Binder substitutions at the uS19 site, one mutant at a time

The only tryptophan in this target sits in a strand at the binding site, where a single binder side chain can touch it together with a phenylalanine, an isoleucine and a glutamate. The target is the small ribosomal subunit protein uS19 from Macrococcus, and the sequence shown may be just one domain of it. The binder is a 74-residue minibinder.

Target sequence: MLEMPICATDMCIYQSPEVEGKTQIYSFCGEVRIIDERAEKLLDQTLIFFGSNIKTRRQSAKVLTRHMHHLPIIIEPSIEWMYYPIHQSKTHFQLFIQHQMIYHFEGKKDQTRIFFINNMELVVPQNINFIHKQHQKALLLADLQSKIIKRQLHLSNYR

Starting binder: MKLRFIKETSEEEFAELLIEFLEDKGVKYVILRDEDGKIEEVPFEEFVKELEEILEKGKSPREFAKKIIHFVVF

In silico complex, binder last:
Amino acid sequence: MLEMPICATDMCIYQSPEVEGKTQIYSFCGEVRIIDERAEKLLDQTLIFFGSNIKTRRQSAKVLTRHMHHLPIIIEPSIEWMYYPIHQSKTHFQLFIQHQMIYHFEGKKDQTRIFFINNMELVVPQNINFIHKQHQKALLLADLQSKIIKRQLHLSNYR
Amino acid sequence: MKLRFIKETSEEEFAELLIEFLEDKGVKYVILRDEDGKIEEVPFEEFVKELEEILEKGKSPREFAKKIIHFVVF
Repeated sequence: MLEMPICATDMCIYQSPEVEGKTQIYSFCGEVRIIDERAEKLLDQTLIFFGSNIKTRRQSAKVLTRHMHHLPIIIEPSIEWMYYPIHQSKTHFQLFIQHQMIYHFEGKKDQTRIFFINNMELVVPQNINFIHKQHQKALLLADLQSKIIKRQLHLSNYR
Repeated sequence: MKLRFIKETSEEEFAELLIEFLEDKGVKYVILRDEDGKIEEVPFEEFVKELEEILEKGKSPREFAKKIIHFVVF
């Protein structure tokens, strides 16, 4: 049976360069799942359940936000289920974070501490300004998409 | 690059945070997948009641919440 590999409660999707071809998924419940597949493939497989794919979601994000690079990927917009990427150019590291699961950021040296709404913390070796930039793209996309959804719901309610 | 999770919540605190998140989003139904892969749509109020009963019985709301795959807000 085909199952959706990423759930709406999954806060982080991490593809480590140390464990090639494997992805670690960190959920709101504190569970860590390890799946033998690339992170972007898992996102793509999840998007099948919503009639979409990464390429389409990235193109939509480009049109809506006018940003060209490192775009957030919406899974399901009605609940702001989306992930934004954090990359290091020197490594094959990929990290995708669900923006709505974050409460706070703190910068310390060459790393950022991310505080999640479930009181879990994650330390990433990336400067806080880069993470803020990526987070702001996700906030913008969510806001723009929310306005589209509200328009559609309003039209539905006239019936 | 190394990821570190530094802090965890108690079962009671977890349940409170989960309910608060779902309520803030205006969730109407929680979509669950059981061990057989069967999909169940549970009204938010019934989901909260189940979490509370799990806590009263000394069981893990965190383990129950692992079944969540999606939410519905409409």

That tryptophan is Trp81, and its neighbors are Phe50, Glu76 and Ile79. In the starting design the binder's His70 packs against all four. Elsewhere, the binder's first residues run along target strands lined with Tyr14, Tyr26, Met120 and Leu122, while its first helix faces the target's Phe28, Gln100 and Met101. Acidic residues, including Glu3, Glu31 and Glu80, dot the target's side of the contact.

The structures and binding outcomes described here are all computed, not measured in a lab. Each mutant is compared with the parent, meaning the best-ranked design so far.

1. The first mutant combines Thr9Ser/Lys25His/Ile68Ser, and it ranks far worse than the parent, which stays. In the parent, Thr9 packs against the target's Asn119, Ile68 against its Thr9, and Lys25 forms a salt bridge with Glu80 and a hydrogen bond to Gln100. None of the three new side chains can be placed reliably, so the contacts can't say which substitution is to blame.

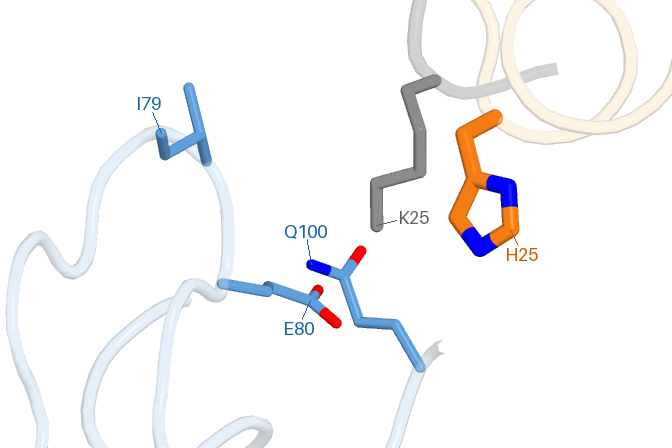
Lys25His near the target's Ile79, Glu80 and Gln100, with the old side chain in gray, the new one in orange and target residues in blue. These views use one predicted model apiece and draw its polar contacts as dashes; the text follows the consensus of the predictions, so the two can differ.

2. Lys25Asn goes in alone, and the calculation strongly disfavors it; the parent is kept. The binder's lysine pairs with the target's Glu80 and hydrogen-bonds to Gln100, whereas Asn25 only grazes Gln100. Binder His70 also loses its packing on Glu76 and Ile79. The likely reason is that asparagine is shorter and uncharged, so it can't replace a lysine beside an acid.

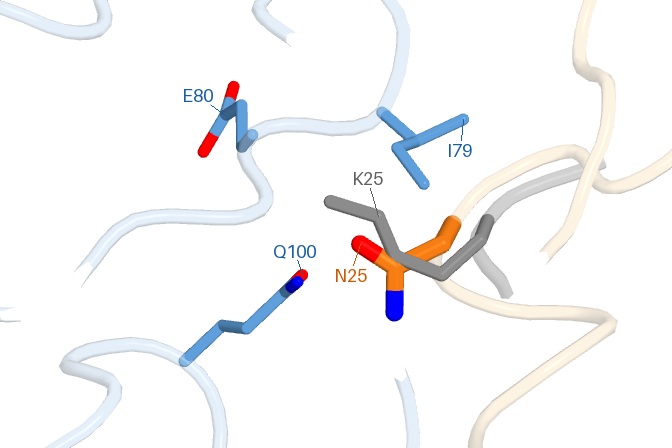
Lys25Asn, with the target's Ile79, Glu80 and Gln100.

3. With Phe71Tyr, the ranking hardly moves, and the parent stays. Phe71, in the binder's last strand, packs on the target's Ala8, Thr9 and Ile79; Tyr71 keeps Ala8 and Ile79 but not Thr9. Both side chains are large and aromatic, which probably explains why the swap is close to neutral.

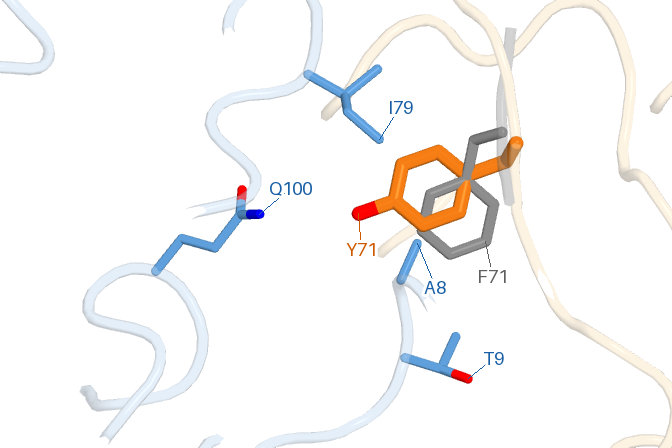
Phe71Tyr, with the target's Ala8, Thr9, Ile79 and Gln100.

4. Leu18His is predicted to bind far worse, so the parent is unchanged. Leu18 sits in the binder's first helix and packs on the target's Phe28. The model gives no trustworthy position for His18, so its contacts can't be read. A reasonable inference is that a polar ring is a poor replacement for a greasy side chain facing a phenylalanine.

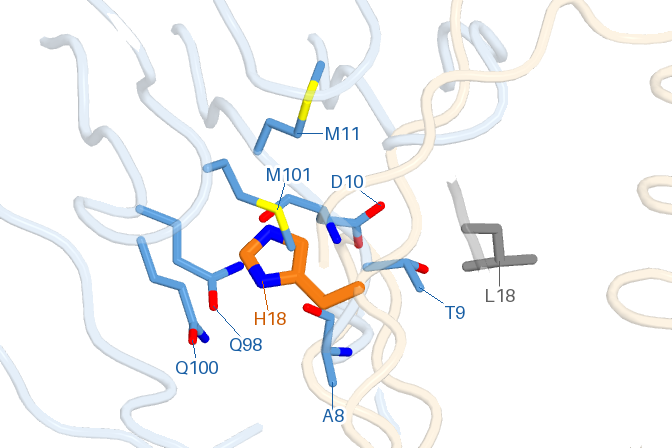
Leu18His laid onto the earlier design's pose, with the target's Thr9, Met11, Gln98, Gln100 and Met101 among the residues drawn.

5. Next comes Leu3Phe/Arg33Gln/Val73Glu, a mutant that ranks worse than the parent and is dropped. Phe3 trades the target's Tyr14 and Val124 for a broader set: Met11, Cys12, Tyr26, Phe116 and Met120, with Leu122 kept. Meanwhile Gln33 loses most of Arg33's contact with Glu3, and Glu73 most of Val73's packing on Ser78 and Ile79. Those weakened contacts may outweigh the gains at position 3, but the three effects can't be separated.

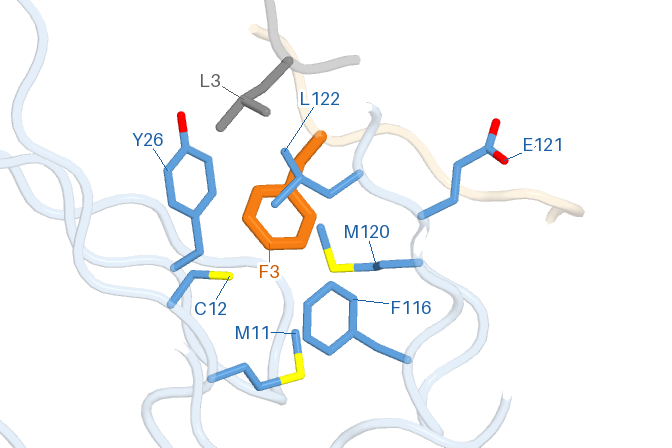
Leu3Phe, with the old binder laid onto the new pose, near the target's Met11, Tyr26, Phe116, Met120 and Leu122.

6. His70Tyr is favored by the calculation, and the mutant becomes the new parent. Tyr70 still packs on the target's Phe50, Glu76, Ile79 and Trp81, as His70 does, and adds a hydrogen bond to Glu76. Tyrosine plausibly suits this spot because it offers an aromatic face to the hydrophobic neighbors and a polar group to the acid.

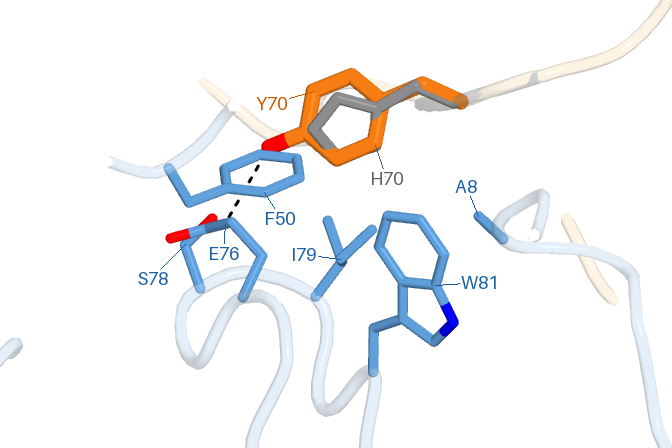
His70Tyr, with the target's Phe50, Glu76, Ile79 and Trp81 among the residues drawn.

7. Arg62Gly, in the binder's third helix, ranks worse, and the parent holds. The contacts don't explain this one: Arg62 makes only slight contact with the target's Cys29, and so does Gly62.

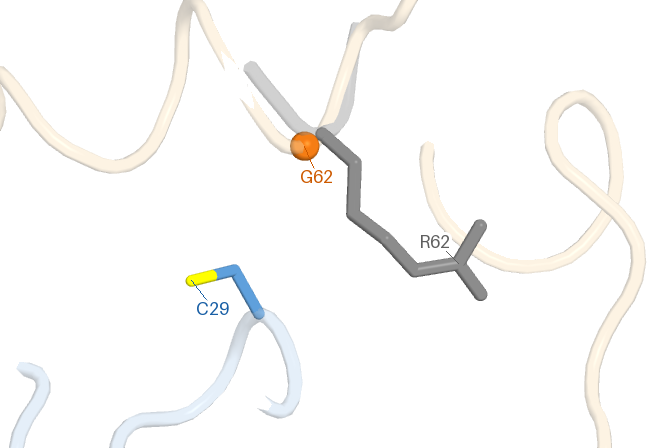
Arg62Gly beside the target's Cys29.

8. Leu3Met leaves the ranking about where it was, so it isn't carried forward. In the current parent Leu3 packs on the target's Tyr26 and Leu122. Met3 keeps both and also reaches Met11, Cys12, Phe116 and Met120. Those extra contacts bring no clear predicted gain, a reminder that counting neighbors isn't the same as ranking binders.

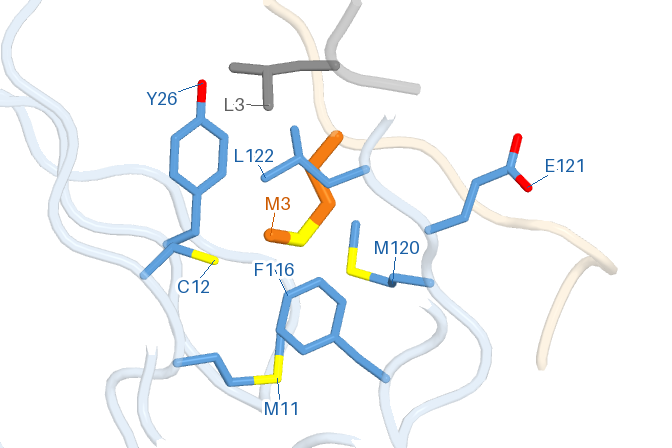
Leu3Met, with the old binder laid onto the new pose, near the target's Met11, Tyr26, Phe116, Met120 and Leu122.

9. The mutant Ile6Ser/Leu17Met/Phe71Tyr comes out level with the parent, which remains. Ile6 packs on the target's Phe115, Asn119, Met120 and Glu121; Ser6 gives up that packing for a hydrogen bond to Glu121. Met17 keeps Asn118 and adds Asn119, while Tyr71 holds on to Ala8 and Ile79. Binder Glu13 loses its hydrogen bond to Asn119. Gains and losses seem to offset one another.

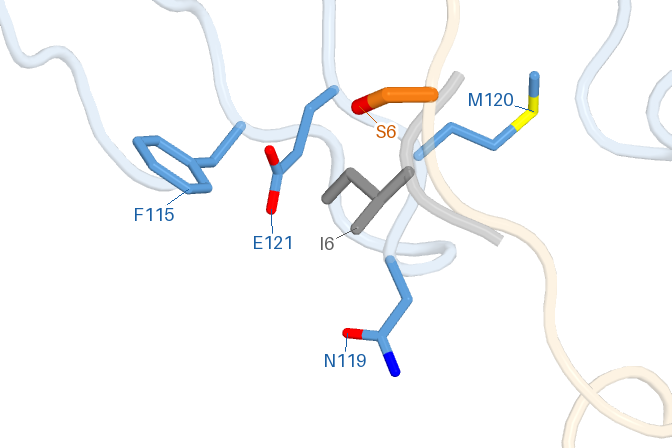
Ile6Ser, with the target's Phe115, Asn119, Met120 and Glu121.

10. Leu3His/Arg33Ser/Phe71Tyr also ranks about the same, and the parent stays. His3 still packs on the target's Tyr26 and Leu122. Ser33 loses everything Arg33 does, namely packing on Glu3 and a hydrogen bond to the backbone of Met4. Tyr71 gains Thr9 and a hydrogen bond to Gln100, which may help to balance that loss.

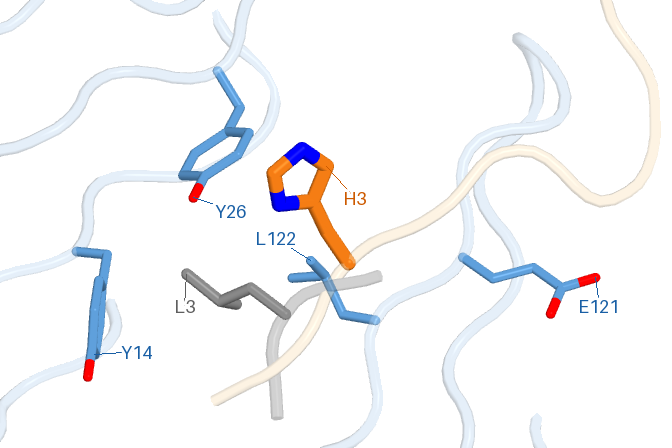
Leu3His, with the target's Tyr14, Tyr26, Glu121 and Leu122.

11. Lys2Arg/Arg33Asn/Phe71Ile is predicted to bind far worse, and the parent is kept. Position 2 makes only marginal contact before and after. Asn33 loses Arg33's contacts with the target's Glu3 and Met4, and Ile71 retains Ile79 but drops Ala8. The smaller, non-aromatic side chain at 71 is one suspect, though nothing here isolates it.

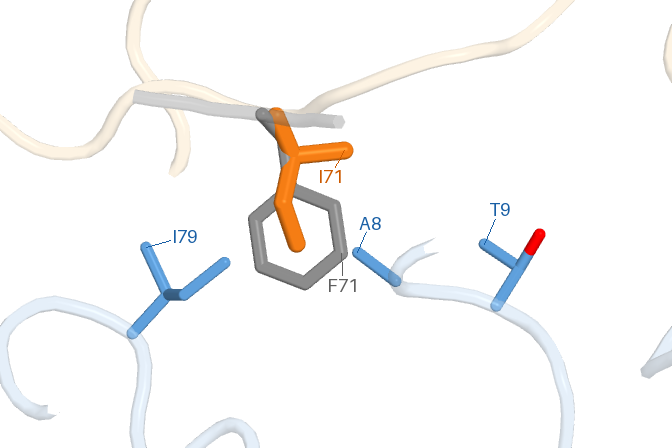
Phe71Ile, with the target's Ala8, Thr9 and Ile79.

12. Leu3Met/Leu18Ile/Phe71Tyr ranks better than the parent and replaces it. Met3 adds the target's Met11, Phe116 and Met120 to Leu3's contacts, Ile18 still packs on Phe28, and Tyr71 keeps Ala8 and Ile79. Lys25 swaps its salt bridge with Glu80 for a hydrogen bond to the backbone of Ile79. Met3 and Tyr71 are each roughly neutral alone, so the gain may come from Ile18 or from the combination.

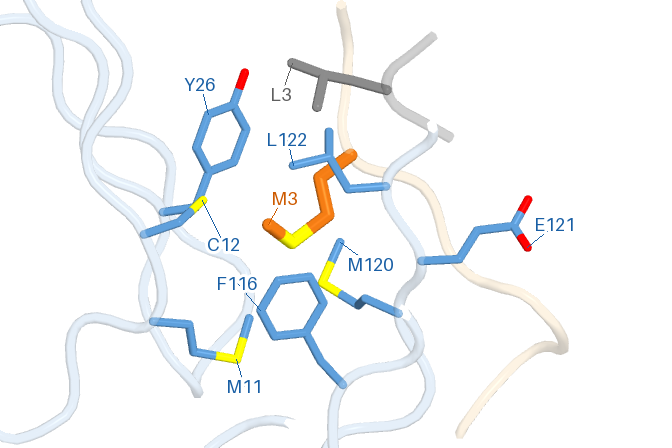
Leu3Met, with the old binder laid onto the new pose, near the target's Met11, Tyr26, Phe116, Met120 and Leu122.

13. Ile6Ser, now tried alone, makes little difference to the ranking, and the parent stays. Ser6 barely reaches the target's Glu121 and loses Ile6's packing and its backbone hydrogen bond with Asn119. Nearby, Met3 picks up Tyr14 and Leu95, and Phe5 picks up Tyr26, which may compensate.

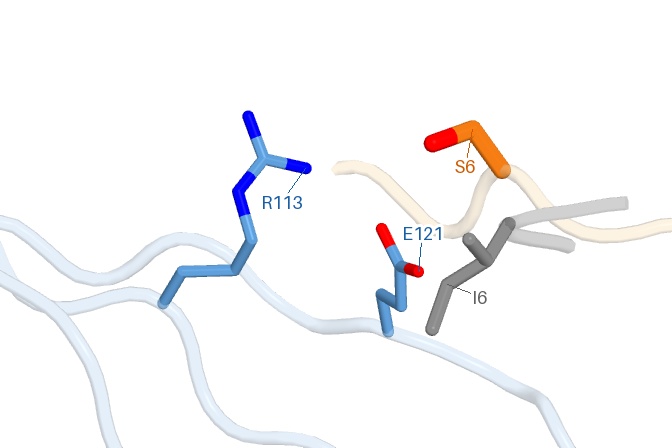
Ile6Ser, with the old binder laid onto the new pose, near the target's Arg113 and Glu121.

14. Ile68Arg is strongly disfavored by the calculation, leaving the parent in place. Ile68 only brushes the target's Cys7 and Thr9. Arg68 makes far more contact, including a salt bridge with Glu3, but it also lies close to the target's Arg33, and the binder's own Arg33 loses its hydrogen bond to Met4. Crowding positive charges together is a likely part of the cost.

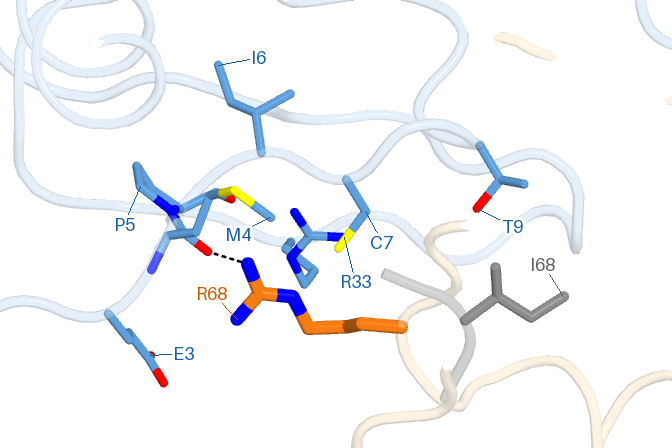
Ile68Arg, with the target's Glu3, Met4, Cys7, Thr9 and Arg33 among the residues drawn.

15. Phe5Tyr is predicted to bind better, and this mutant becomes the parent. Phe5 packs on the target's Met120; Tyr5 does too, and adds Asn119. Tyrosine keeps the aromatic ring while bringing a polar group that probably sits more comfortably near an asparagine.

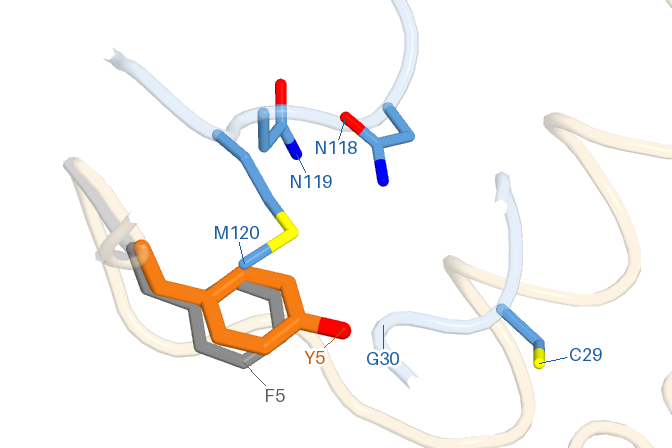
Phe5Tyr, with the target's Asn118, Asn119 and Met120 among the residues drawn.

16. Arg4Thr ranks on a par with the parent, which is retained. Arg4 packs on the target's Glu121 and shares a backbone hydrogen bond with it. Thr4 loses the packing but keeps the backbone bond, which may be why so little changes.

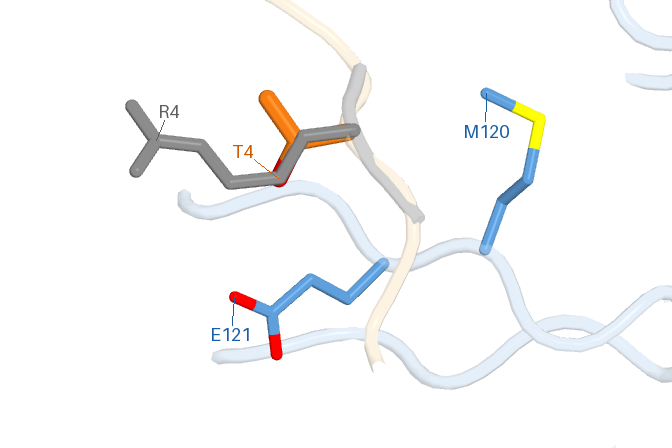
Arg4Thr, with the target's Met120 and Glu121.

The best design overall is therefore the mutant from paragraph 15. It carries Leu3Met/Phe5Tyr/Leu18Ile/His70Tyr/Phe71Tyr relative to the start, and is predicted to bind far better than it.

Final binder: MKMRYIKETSEEEFAELIIEFLEDKGVKYVILRDEDGKIEEVPFEEFVKELEEILEKGKSPREFAKKIIYYVVF

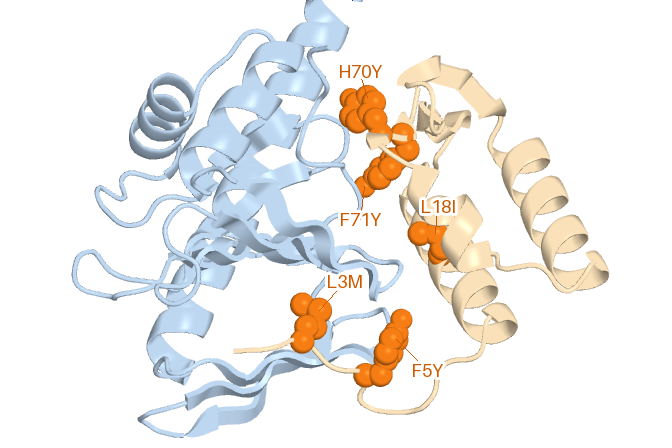
The whole final complex, with the target in pale blue, the binder in pale orange, and the side chains that differ from the start as orange spheres.

What does this target want from a binder? The predictions favor an aromatic side chain with a polar group at position 70, where tyrosine meets Phe50, Trp81 and Glu76, and again at position 5, beside Met120 and Asn119. Position 25 calls for lysine near Glu80 and Gln100; asparagine is costly there. Position 18 needs a greasy side chain against Phe28: leucine and isoleucine both serve, histidine does not. Position 71 takes phenylalanine or tyrosine about equally, while isoleucine appears only in a poor combination.

Other positions are more forgiving. Leucine and methionine rank alike at position 3, serine is tolerated at 6 and threonine at 4. Arg33 makes attractive contacts with Glu3 and Met4, yet one mutant without them holds level, so its importance stays open. The predictions also advise against arginine at 68, close to the target's Arg33, and against glycine at 62, though for the glycine the contacts don't show why.